An arginine juts from a helix of the GGDEF domain-containing protein of Lactobacillus kalixensis, and the acidic side chains of a 69-residue minibinder gather around it.

Target sequence: MFSWSYVLVFFLGTTFTILAEFQRMHSERDKDERMAKLHYESIRDDLTGLLNFRAFDKEINSLSHDVQDNDTFIGVLDIDHFKKINDTYGHLNGNIILSDFSKRLRADIHYNFDPHCAVYRFGGDEFSFVISTSKPQNMIDLLQKFENYYKTHPVTISNGTKVTFSFSCGITRHLVGETYNKALERADKLVYQAKKNGRGQIVVDDYLKEKTNNNNIDH

Starting binder: MKKFEAELMLGEMAEDIAYVLGMSDEEKEKALKELEKKAEKNLGMSKEEIKATFKKLKKEGKLPKDLKV

That arginine is the target's R106, and it faces the binder's first helix. Each step mutates the incumbent, the best binder so far. All structures and binding outcomes here are computed, and only experiments could confirm them.

Q: Binder E15 rests against target K103 and forms a salt bridge with R106, while loop residue L21 touches target D108, F146 and Y149. Is the E15I, L21N variant worth synthesizing for tighter binding?

A: Probably not; predicted binding is about the same, and the incumbent stays. I15 keeps K103 but loses the bridge. N21 gives up F146 and adds a hydrogen bond to D108, so gains may offset losses.

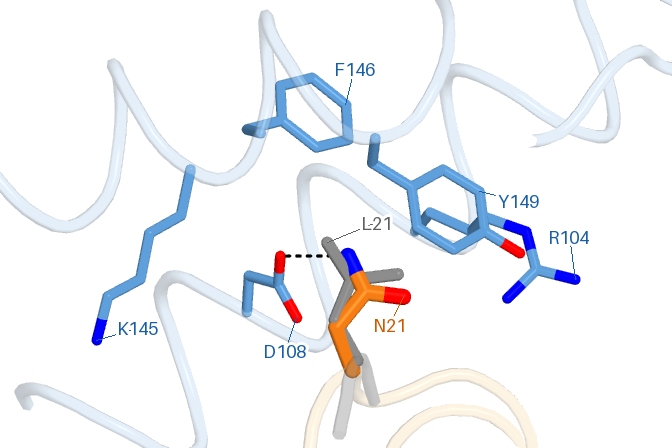
L21N among target R104, D108, K145, F146 and Y149, with the old side chain gray, the new one orange and target residues blue. Only one of the repeated predictions is pictured each time, with dashes for its possible hydrogen bonds; the text goes by what most predictions agree on, which may be fewer bonds.

Q: Binder L8 leans on target Y40, while D16 bridges to R106, touches A107 and hydrogen-bonds to H110. Good or bad for binding: L8I with D16E?

A: Bad, by a large predicted margin. Both residues keep their partners, but the binder shifts. The longer glutamate may fit only by displacing the helix, though L8I could contribute.

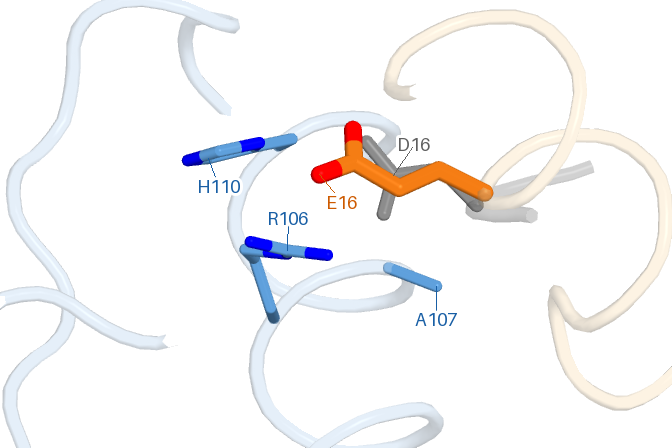
D16E beside target R106, A107 and H110.

Q: Binder V20 sits against target A107 and Y111; the binder's K37, in its second helix, has no lasting target contact. With V20A and K37E, does binding drop?

A: Yes, it is predicted to drop. A20 no longer reaches Y111, and E37 stays clear of the target. Lost nonpolar contact is the likelier cause.

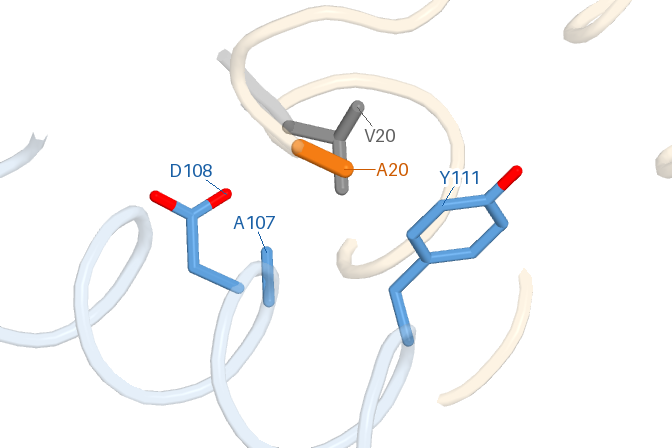
V20A with target A107, D108 and Y111.

Q: Binder Y19 lies along target K103 and R104, with a backbone hydrogen bond to the latter. E15 and D16 pair with R106, and L21 reaches Y149. Does the E15I, D16E, Y19R, L21F variant lose affinity?

A: Yes, predicted affinity falls sharply, and no reliable placement emerges. An arginine beside K103 and R104 may be repelled, but the mutations cannot be judged separately.

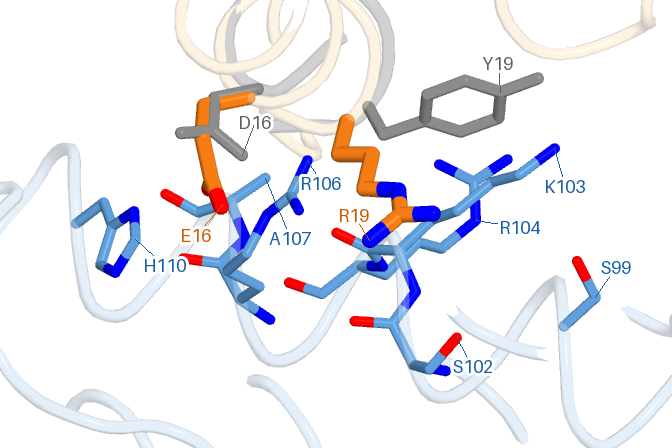
D16E and Y19R, overlaid on the earlier pose, near target K103, R104, R106 and H110.

Q: Binder E15 contacts target K103 and R106, while loop residue K62 only grazes K103. What happens to binding with E15W and K62W?

A: Modelled binding decreases greatly, and the binder's position becomes uncertain. Bulky tryptophans may be hard to accommodate on this charged surface.

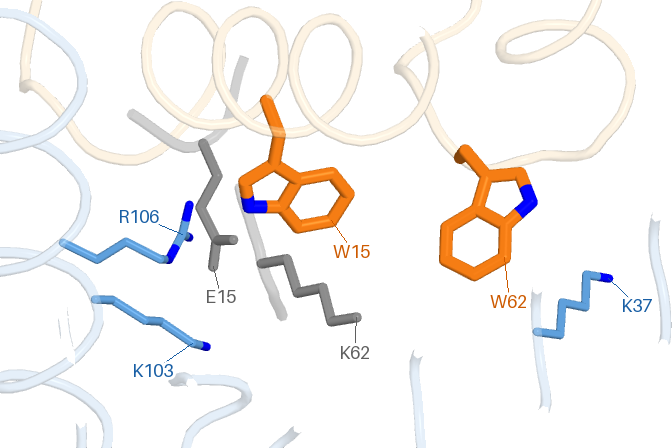
E15W and K62W with target K37, K103 and R106.

Q: Binder L8 touches target Y40, E12 pairs with R44, and E15 and D16 pair with R106. What is the expected outcome of L8G, E12D, E15D and D16E?

A: Likely much impaired, with no dependable bound structure. Glycine removes a side chain and can loosen a helix, while the acids all change reach. Preserving charge appears insufficient.

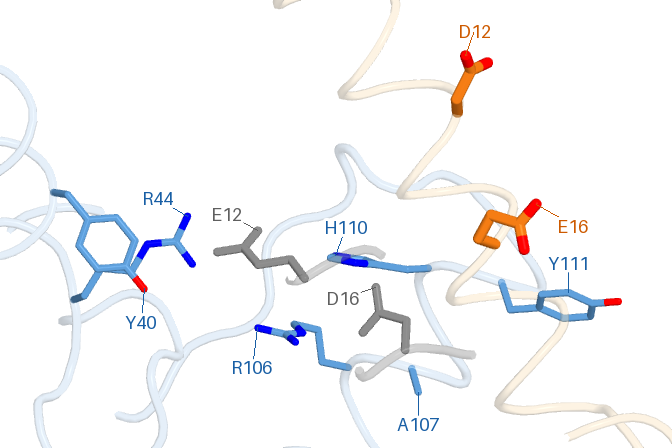
D16E and E12D, overlaid on the earlier pose, near target Y40, R44, R106 and H110.

Q: Binder E12 pairs with target R44 and touches R106; Y19 covers K103 and R104. Is E12S with Y19F worth making for tighter binding?

A: No, it is predicted to bind worse. F19 keeps the tyrosine's contacts, but S12 loses R44 and merely brushes R106, and the binder moves. Serine may be too short, although the missing tyrosine hydroxyl could also matter.

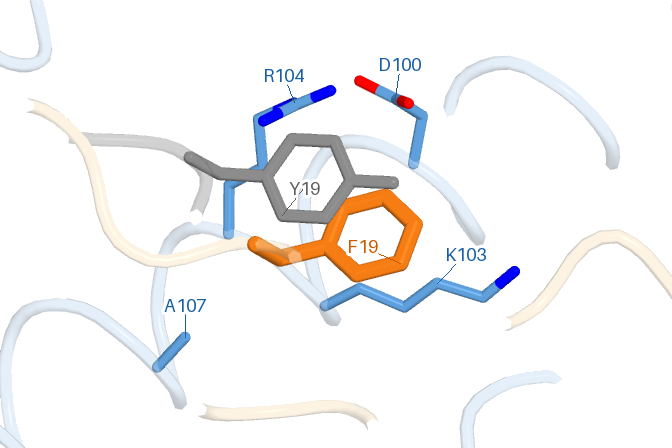
Y19F beside target D100, K103, R104 and A107.

Q: Binder F4, early in the first helix, nestles against target A36, K37 and Y40; E15 meets K103 and R106. Are F4Q and E15T good or bad for binding?

A: Very bad, in the prediction. Q4 finds no stable contact, T15 retains only K103, and the binder shifts, parting L8 from Y40. Since an earlier variant tolerates losing the E15 bridge, the missing aromatic ring is the stronger suspect.

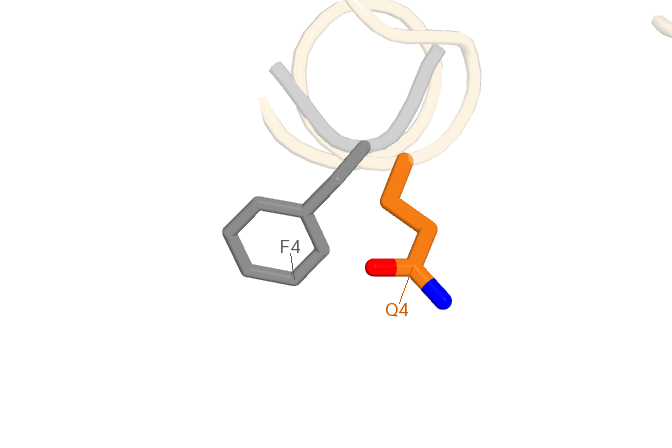
F4Q, with the old binder overlaid on the new pose and no target residue near enough to draw.

Q: Binder L8 rests on the ring of target Y40. Judge L8V alone: does binding drop?

A: No, predicted binding climbs, and this becomes the incumbent. V8 still touches Y40, binder K3 and F4 gain backbone hydrogen bonds to target E33, and E5 meets A36. The smaller side chain may let the start of the helix settle closer while preserving a contact glycine cannot offer.

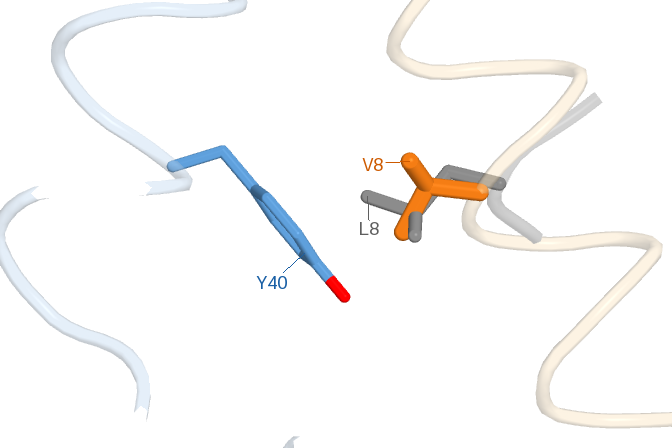
L8V against target Y40.

Q: Binder E15 and Y19 both lean on target K103, and also engage R106 and R104, respectively. Do E15D and Y19Q cost affinity?

A: Yes, a great deal of predicted affinity is lost. The R106 bridge and R104 backbone bond survive, but neither new side chain lies against K103, and binder G61 loses its backbone bond to that lysine. Covering the long carbon stems of K103 and R104 seems to matter.

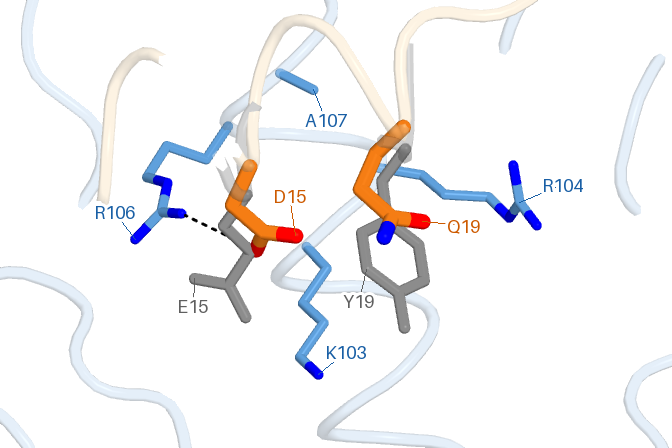
Y19Q and E15D with target K103, R104, R106 and A107.

Q: Binder K3 has a backbone bond to target E33, E5 touches A36, E12 bridges R44 and R106, and E15 meets K103 and R106. What happens on introducing K3E, E5D, E12D and E15K?

A: Computed binding decreases steeply. E3 gains a bridge to target R29, but D5 hardly reaches A36, D12 loses R44, and the E33 backbone bonds vanish. K15 makes no lasting contact, perhaps repelled by the positive patch, though the blame may be shared.

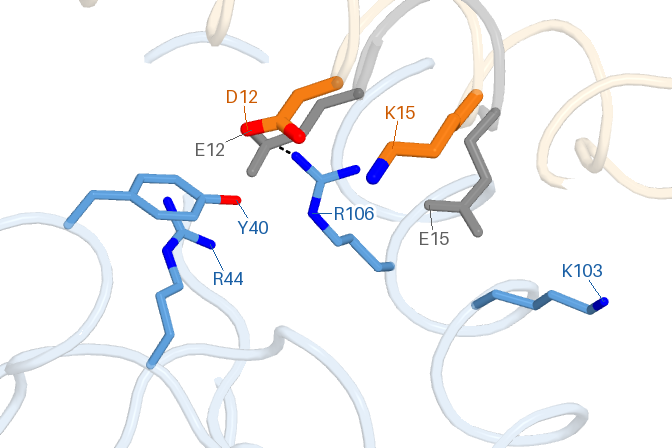
E12D and E15K near target Y40, R44, K103 and R106.

Q: Binder K2 touches target D32; L21 touches Y149 and D108, with a backbone bond to the latter. How should K2L with L21T compare with the incumbent?

A: Binding is predicted to improve, and both mutations carry forward. L2 extends to target E33, T21 adds a hydrogen bond to D108 while keeping Y149, and binder E15 gains a bridge to K103. Threonine's hydroxyl and methyl plausibly suit this mixed surface, but either mutation could drive the gain.

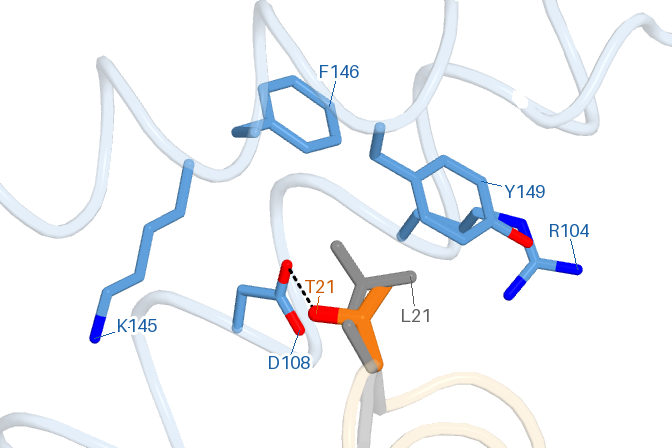
L21T among target R104, D108, K145, F146 and Y149.

Q: Binder Y19 lies over target K103 and R104, and T21 hydrogen-bonds to D108. Is Y19E with T21V worth synthesizing for a tighter grip?

A: No, it is expected to bind far worse. E19 forms a salt bridge with R104 but loses the backbone bond, V21 lacks the hydroxyl for D108, and binder E15 lets go of K103. A new charge pair apparently cannot repay these losses.

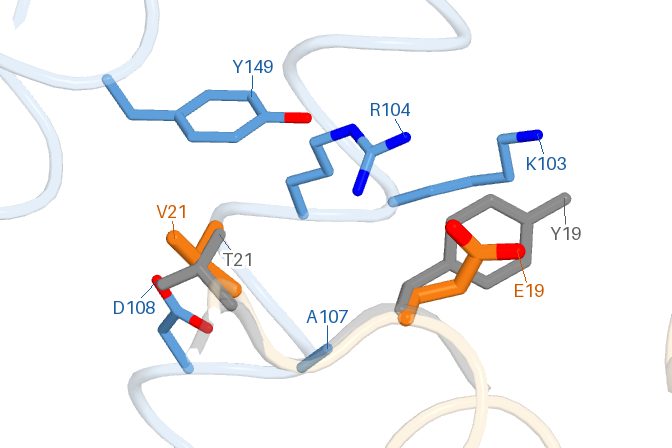
Y19E and T21V with target K103, R104, A107, D108 and Y149.

Q: Binder E34, in the second helix, has no regular partner on the target. Good or bad for binding: E34N?

A: Neither, by prediction, so the incumbent stays. N34 also sits outside the interface, which probably explains the indifference.

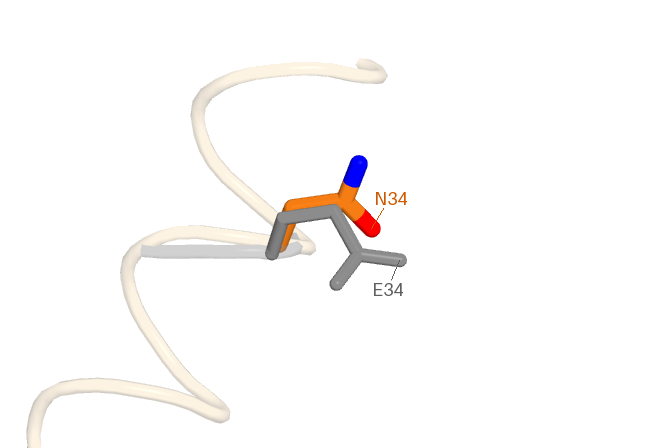
E34N, with no target residue close enough to show.

Q: Binder E12 now hydrogen-bonds to target Y40 and bridges R44 and R106. Does binding drop with E12R?

A: No, predicted binding holds roughly steady, and the incumbent keeps E12. R12 loses those polar contacts and brings a like charge near R44, yet still lies against R106. The contacts do not fully explain this tolerance. Given the serine and aspartate variants, length may matter more than charge here.

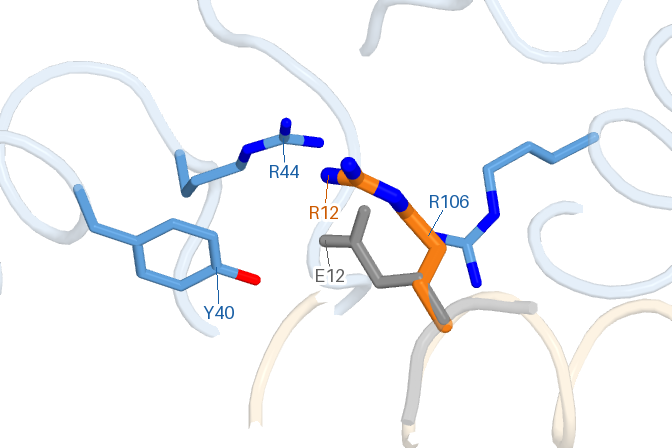
E12R beside target Y40, R44 and R106.

Q: The binder's loop residue S24 and second-helix residues E29, K38 and E40 make no sustained target contact. Does the S24T, E29Q, K38M, E40M variant lose affinity?

A: No, it gains predicted affinity and becomes the incumbent. The new residues also stay off the target, but binder V20 now touches D108 and T21 touches R104. The loop may be subtly repositioned, though the contacts do not reveal how or by which mutation.

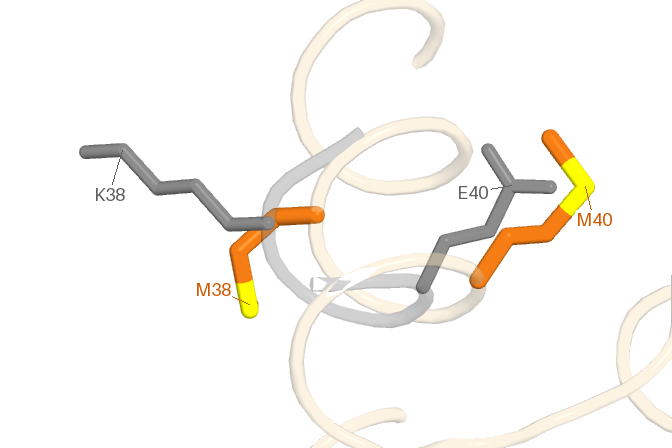
K38M and E40M, with no target residue within drawing range.

That variant is the best overall, carrying K2L, L8V, L21T, S24T, E29Q, K38M and E40M. It has a confidently modelled interface and is predicted to bind far better than the start.

Final binder: MLKFEAEVMLGEMAEDIAYVTGMTDEEKQKALKELEKMAMKNLGMSKEEIKATFKKLKKEGKLPKDLKV

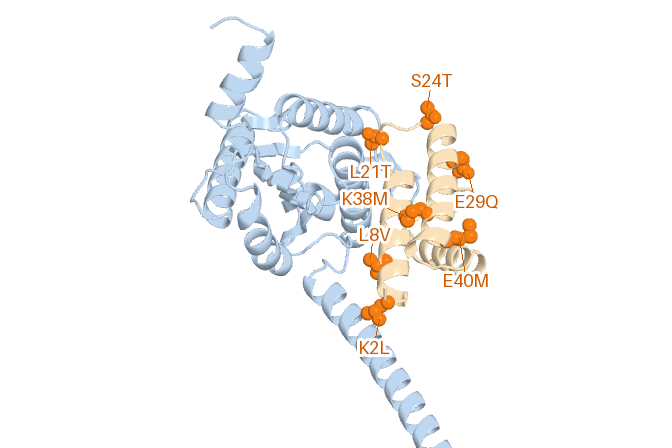
The final complex, with the target pale blue, the binder pale orange and side chains changed from the start as orange spheres.

So what does this target want? Around its E33 to Y40 stretch, the predictions favor an aromatic F4 and a compact V8 on the binder, with L2 alongside. Around its K103, R104 and R106, they favor binder D16, E15 and the broad ring of Y19. Position 12 accepts a long side chain of either charge, and isoleucine at 15 is tolerated in one combination. In the binder's loop, they favor enough nonpolar bulk at 20 to reach target Y111, and a threonine at 21 that bonds to D108 while touching Y149.

The predictions argue against lengthening D16, shrinking positions 12 or 20, replacing the rings at 4 or 19 with polar or charged chains, and putting tryptophan or lysine at 15. Each of those warnings comes from mutations made in combination, so each remains an inference.